Our target is a CUB domain-containing protein from the lung fluke Paragonimus, and the sequence we use may cover just one domain. The site is a face of beta strands together with the loops around it.

Here is the target: MIDKFRYLFRFSGQCGSELKNPSGSITQPWYNASRTVTLDCDIVITVPPNMYVQLTVGILEVKSGHNSVVVYEKNPPYKTKLPECPESRPPCSYLFRGNQIRLRLSVVWDYYSQLAFFANYTAVRPTTVCLLQFFLG

And here is the helical, 63-residue minibinder we start from: KTLEEALKEADKFLKENGLSPVQTAKNIRPLAEYMEEKGFSDEQINQAFQYIAEQAHKEIMSQ

Structure prediction before any mutation:
């Protein structure tokens, strides 16, 4: 109840926004709190129609079992909890077959448990994905 | 304070402390506390984080 009131009252970074550019960046939000709070941060990514969303994660370190990044798709309505992605090579990349996804960042803000997450997204053409799948077999 | 000033202060903090964008993206609290002390809003601090995260991503992709 208090978390919902604070979420509705305060805008923080990209939380509660819809990103409509064909490409962009996403980071965890900063939230200045003197005590532990739990925050669910929803970010909707919408790319042009008939394109898919490719999400390239640079780093995802949860640092606490209470932190997570979950991606929601519409058709089918998949729910995918992203695994940790330390600064590995190559970066962790995910293809979502649709023009819209919703990211939910669940963050416990306190002094010791801080989500580390940043990613880029791009719009990709379905024909490019089909060609790659065809050649790889 | 302006977005341009926030980005300049973030760059200054990283330079003065010998921090890379990747190091800062993995532990944002020191930068956030510095920018709060300088009087930046949470929105400006989040915009600086996005800027630093973009630099970190470029470094990772260039490896």
């Amino acid at each position: 109840m208090i978390d919902k009131f604070r979420y509705l009252f305060r805008f923080s970074g990209q939380c509660g926004s819809e990103l409509k550019n064909p490409s962009g960046s996403i980071t965890q939000p900063w939230y200045n709190a003197s005590r532990t709070v739990t925050l669910d941060c929803d970010i909707v990514i919408t790319v042009p129609p008939n394109m898919y969303v490719q999400l390239t994660v640079g780093i995802l370190e949860v640092k606490s079992g209470h932190n997570s990044v979950v991606v929601y798709e519409k058709n089918p309505p998949y729910k995918t909890k992203l695994p940790e992605c330390p600064e590995s090579r190559p970066p962790c990349s995910y293809l979502f077959r649709g023009n819209q996804i919703r990211l939910r960042l669940s963050v416990v803000w306190d002094y010791y448990s801080q989500l580390a997450f940043f990613a880029n997204y791009t719009a990709v053409r379905p024909t490019t994905v089909c060609l790659l799948q065809f050649f790889l077999g | 304070k302006t977005l341009e000033e926030a980005l300049k202060e973030a760059d200054k903090f990283l330079k003065e402390n010998g921090l890379s964008p990747v190091q800062t993206a993995k532990n944002i609290r020191p930068l956030a506390e510095y920018m709060e002390e300088k009087g930046f809003s949470d929105e400006q601090i989040n915009q600086a984080f996005q800027y630093i995260a973009e630099q970190a991503h470029k470094e990772i992709m260039s490896q």

The binder's fourth helix lies across target strand residues T27, T56 and F118, while its second and third helices reach toward the target's E87, W30 and Y111. Nothing here is measured in a lab; every structure and every effect is computed. We compare each mutant with the best design so far, the baseline. Substitutions are always in the binder, and the partners I name for them are in the target.

We begin with K26H, in the second helix. The lysine rests against I59, forms salt bridges with E61 and E87, and makes a backbone hydrogen bond to K63. Predicted binding is essentially unchanged. Histidine keeps I59 and hydrogen-bonds to both glutamates, which may make up for the salt bridges. The baseline keeps its lysine.

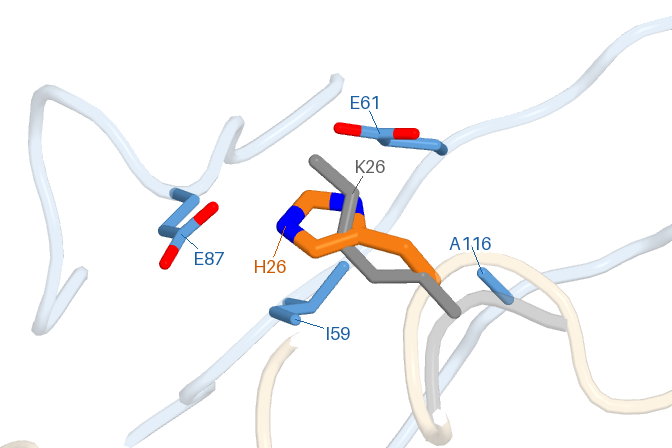
K26H beside target I59, E61 and E87, with the old side chain gray, the new one orange and target residues blue. Throughout, dashed lines are the polar contacts of just the one model drawn; the text goes by what most predictions agree on, which may be fewer bonds.

Next is E43W, in the fourth helix, where the glutamate only grazes F11. This is predicted to improve binding. The tryptophan makes no consistent contact with the target, so the interface doesn't explain the gain. We carry E43W forward.

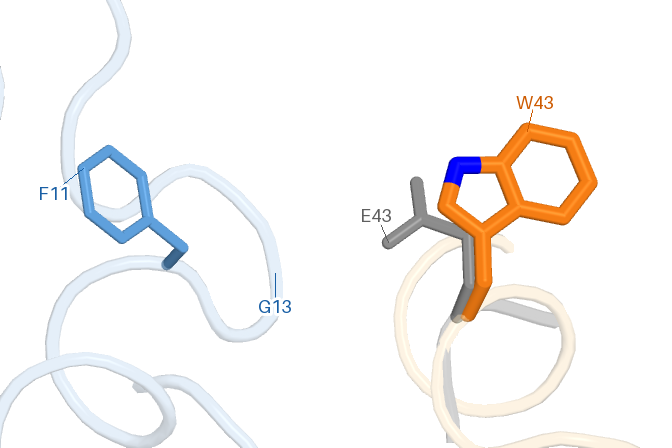
E43W with target F11 and G13.

Now take R29K with H57T. The arginine, in the third helix, lies against W30, W109 and Y111 and hydrogen-bonds to the backbone of D110 and Y111. The histidine, in the fourth, touches T56 and hydrogen-bonds to N120. The pair is predicted to impair binding severely. No reliable pose emerges, and this mutant alone can't apportion the blame.

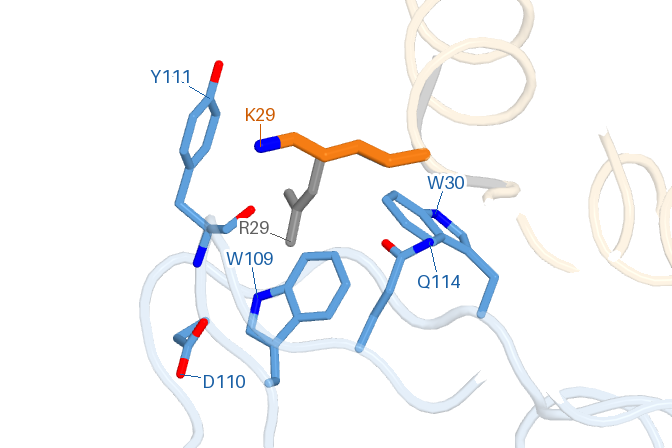
R29K, laid onto the baseline pose, with target W30, W109, D110 and Y111.

A32K replaces a third-helix alanine that sits against W30. It is predicted to destabilize the complex greatly, and the binder's placement becomes uncertain. A long, charged side chain probably fits poorly so close to that ring.

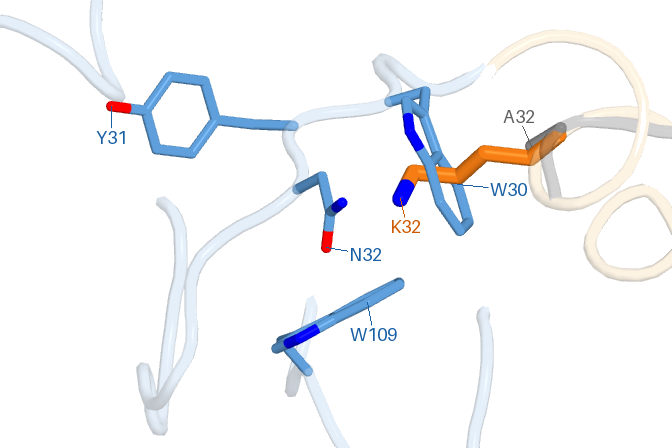
A32K, laid onto the baseline pose, with target W30, Y31 and N32.

A32F with I45W changes two residues that both touch W30. Together they are predicted to impair binding. Both new rings meet W30, and the phenylalanine also reaches R10 and N32, but the binder shifts, and its R29 loses Y111 and the bond to D110. The added bulk may push it away from those partners.

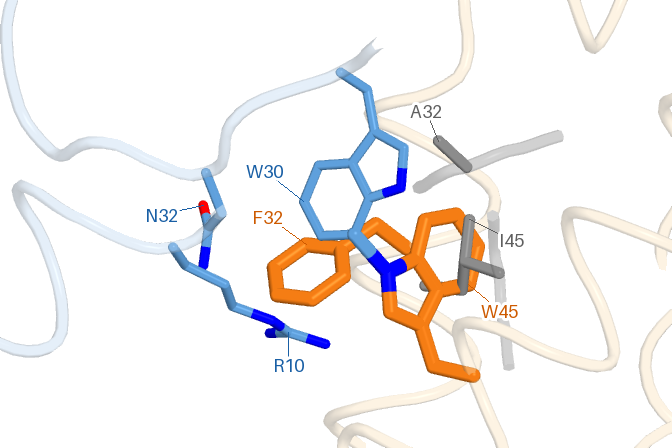
A32F and I45W with target R10, W30 and N32.

We return to the arginine and its aromatic neighbors with R29E, alongside F49H, which replaces a fourth-helix ring touching W30. The complex is predicted to be destabilized. The glutamate merely brushes W30, W109 and Q114, while the histidine hydrogen-bonds to Q28 instead of meeting W30. Glutamate can't donate arginine's hydrogen bonds, though either substitution could contribute.

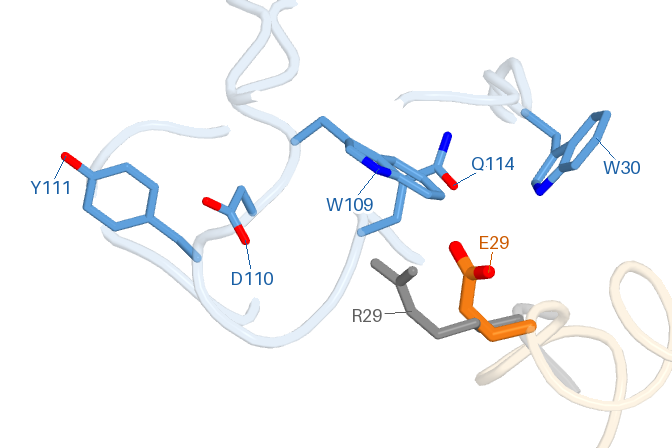
R29E with target W30, W109, D110 and Y111.

What about A25L with Q50K? The second-helix alanine touches F118; the fourth-helix glutamine contacts Q14 and T27 and hydrogen-bonds to S25. These are predicted to impair binding. Without a dependable pose, crowding near F118 and disrupted bonds to S25 both remain guesses.

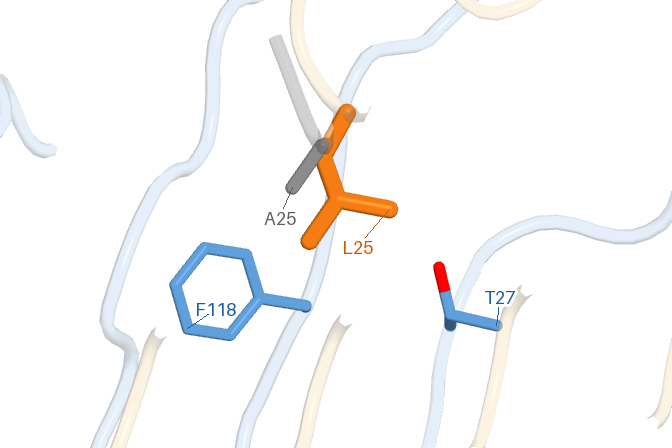
A25L with target T27 and F118.

R29E appears again, now with I60V, which shortens an isoleucine nestled against G58, P91 and F118. Here the pair is predicted to destabilize the complex sharply, and no pose can be trusted. Reduced nonpolar contact may compound the loss of the arginine, but we haven't tested the valine alone.

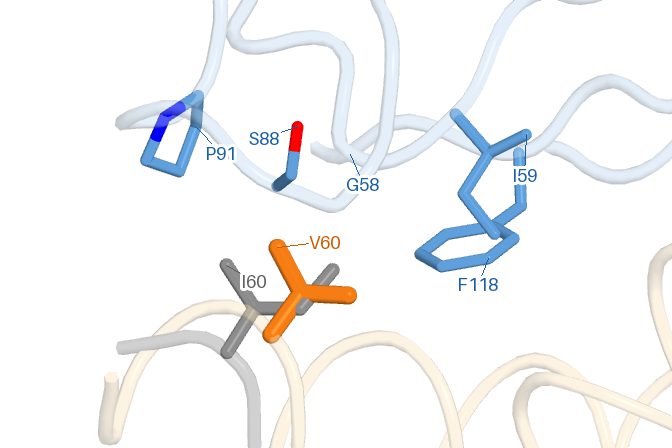
I60V with target G58, P91 and F118.

Toward the binder's C-terminus we try E54S and Q63D. The glutamate hydrogen-bonds to S25, and the terminal glutamine skims R89. This mutant is predicted to impair binding. Its placement is unclear; serine may be too short to reach S25, though the aspartate could matter too.

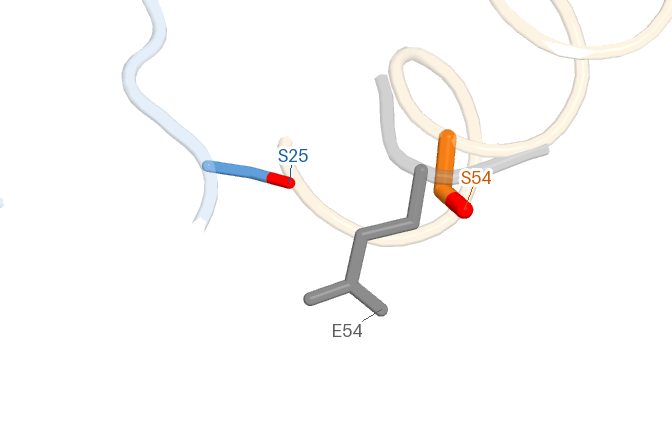
E54S with target S25.

Now R29K comes alone, at the position that contacts W30, W109, D110 and Y111. It is predicted to destabilize the complex. Lysine retains only W30, so positive charge seems insufficient without arginine's flat, hydrogen-bonding guanidinium group. The loss is milder than with H57T included, suggesting that the threonine did harm of its own.

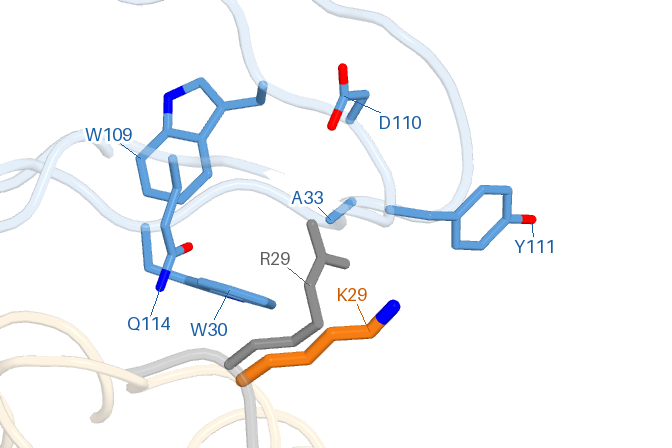
R29K with target W30, W109, D110 and Y111.

Q50A trims the glutamine that touches Q14 and T27 and bonds to S25. Binding is predicted to be impaired. The pose is uncertain, but a methyl group can't make those hydrogen bonds, and their loss could also explain the mutant containing Q50K.

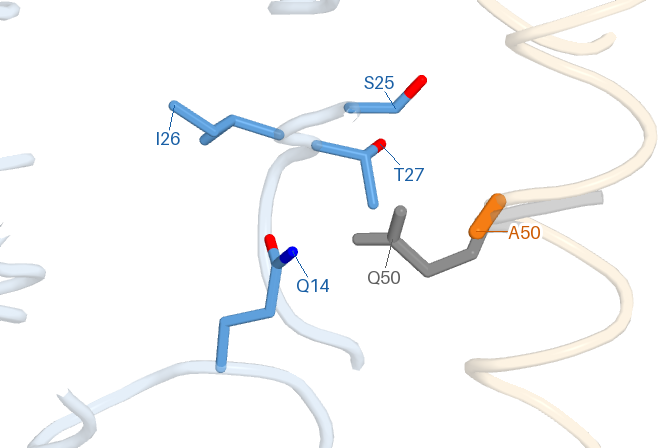
Q50A with target Q14, S25 and T27.

K26Y with A32L replaces the lysine bridging E61 and E87 and the alanine beside W30. The pair is predicted to impair binding heavily, with no convincing pose. Lost salt bridges may contribute, and every enlargement of binder position 32 so far has accompanied a loss.

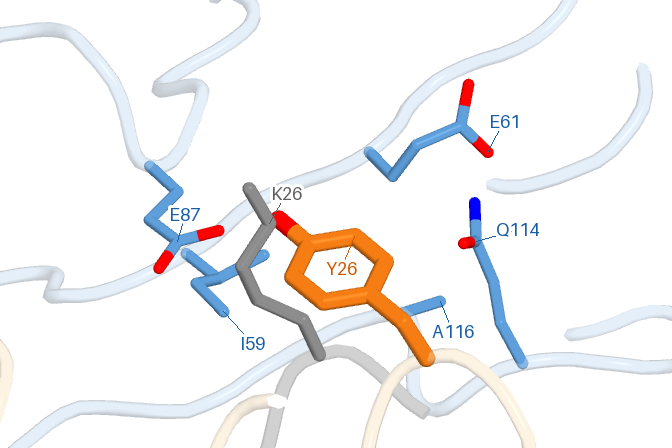
K26Y with target I59, E61 and E87.

R29Y with H57K revisits the arginine against W109 and Y111 and the histidine against T56 and N120. This is predicted to destabilize the complex severely. We get no credible arrangement to inspect. Tyrosine probably can't reproduce the arginine's bonds, and lysine's share is unknown.

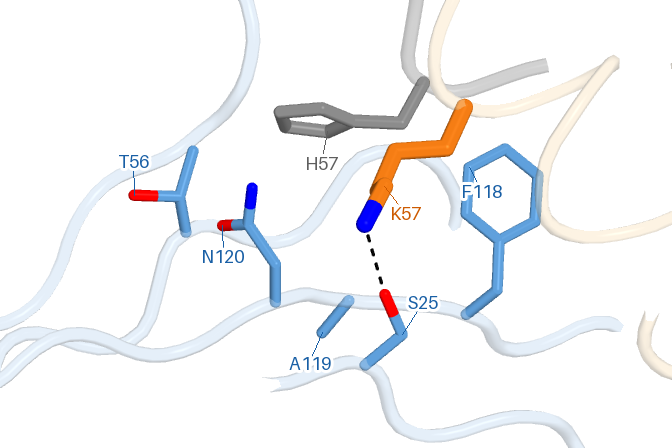
H57K with target T56, F118 and N120.

Consider N27T with M61L. The asparagine, in a binder loop, hydrogen-bonds to Q114, and the methionine touches P91. They are predicted to impair binding. Leucine keeps P91, whereas threonine gives up Q114 and only grazes K63. That missing bond is a plausible cause, though we haven't isolated it.

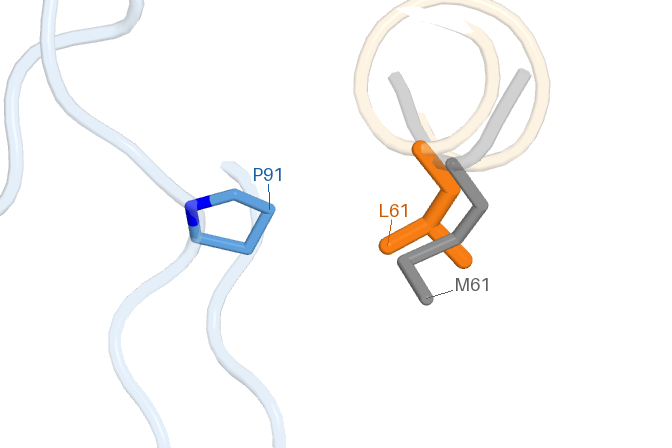
M61L with target P91.

Then comes K26W, at the lysine between E61 and E87, paired with Q63D, at the terminus near R89. The complex is predicted to be greatly destabilized, and the pose is unresolved. Since histidine was tolerated at binder position 26, a bulky ring may be more troublesome than the loss of charge, but Q63D clouds that reading.

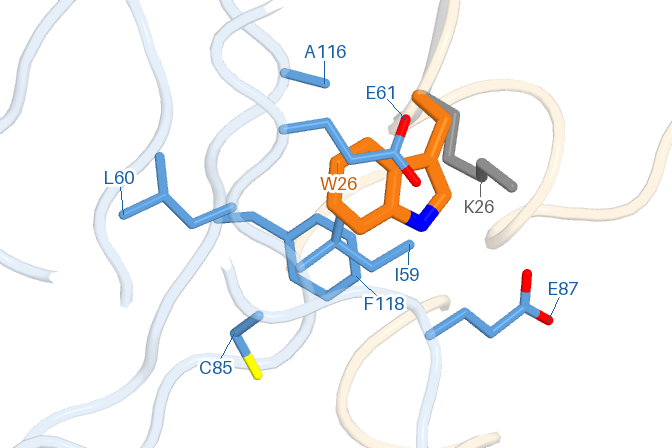
K26W, laid onto the baseline pose, with target I59, E61 and E87.

F49I with H57Y changes the phenylalanine against W30 and the histidine against T56 and N120. The pair is predicted to improve binding. Isoleucine keeps W30, while tyrosine spreads across T56, G58, F118 and N120. Glycine's lack of a side chain may leave room for the broader ring, although we can't credit either substitution alone. Both join the baseline.

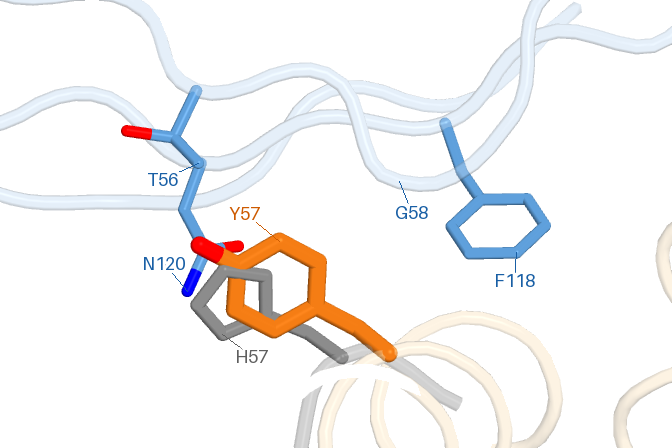
H57Y with target T56, G58, F118 and N120.

Next we pair I28L with A53L. The third-helix isoleucine touches Q28 and W30, and the fourth-helix alanine touches T27 and F118. These are predicted to stabilize the complex. The binder shifts: its L28 meets W109 and Q114, and its L53 covers A116 and F118. Binder residues 25, 26 and 28 gain backbone hydrogen bonds to Q114, while K26 leaves I59. Better nonpolar fit and the new bonds may together explain the gain. We keep both.

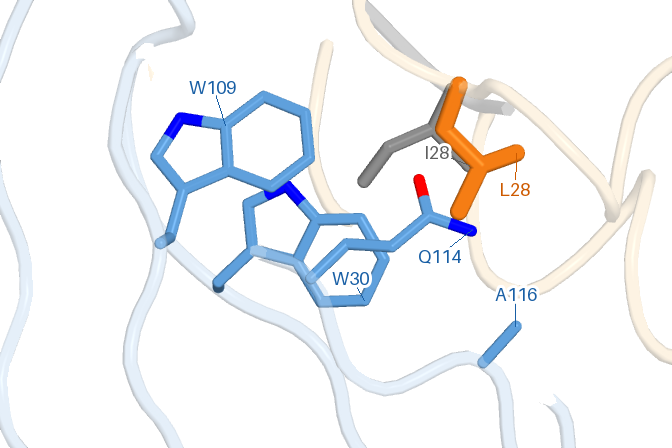
I28L, with the old binder laid onto the new pose, beside target W30, W109 and Q114.

Y57L replaces the tyrosine that now lies over G58, F118, A119 and N120 and hydrogen-bonds to N120. It is predicted to impair binding drastically. No reliable pose remains, so the baseline stands. Leucine offers neither a flat ring nor a polar group, and this position probably benefits from having both.

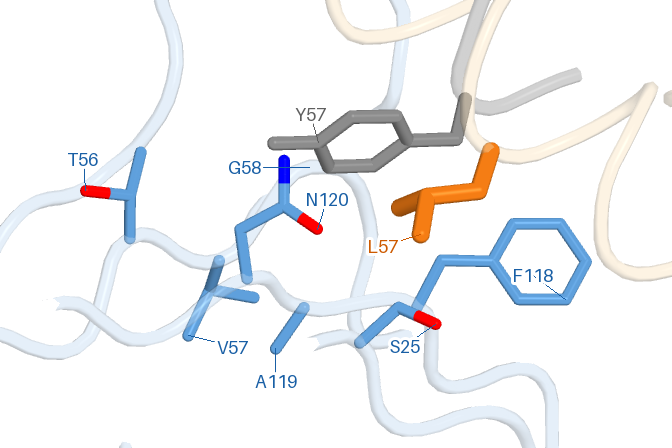
Y57L with target G58, F118, A119 and N120.

The best design, then, carries I28L, E43W, F49I, A53L and H57Y. It is predicted to bind far better than the starting design, with a confidently modelled interface.

Here is its sequence: KTLEEALKEADKFLKENGLSPVQTAKNLRPLAEYMEEKGFSDWQINQAIQYILEQAYKEIMSQ

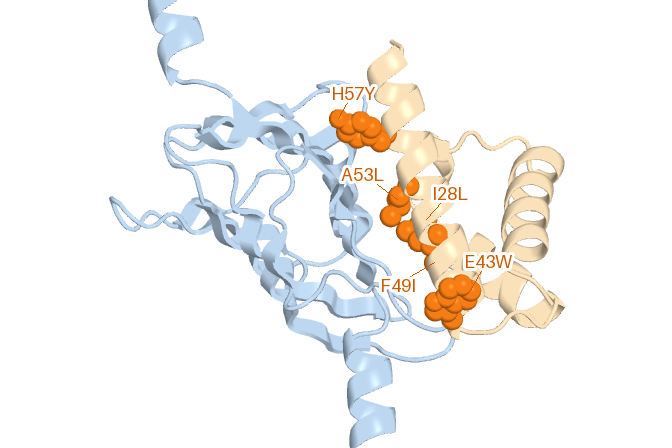
The whole final complex, with the target pale blue, the binder pale orange and side chains that differ from the start as orange spheres.

So what does this target want? The predictions favor a polar aromatic, tyrosine, at binder position 57, over the target's G58, F118 and N120. They favor arginine at 29, against W109 and Y111 and bonded to the loop backbone. Around these they favor aliphatic side chains: leucines at 28 and 53, introduced together, for W109 and F118, and isoleucine at 49 for W30. Binder position 26 suits lysine near E87, with histidine tolerated in the earlier pose, and position 50 prefers glutamine. Tryptophan at 43 is favored for reasons the contacts don't reveal.

The predictions argue against enlarging the binder's A32, replacing its R29 even with lysine, trimming its Q50, or giving up the ring at 57. Large aromatics at 26 also look unpromising, although we saw them only alongside other substitutions.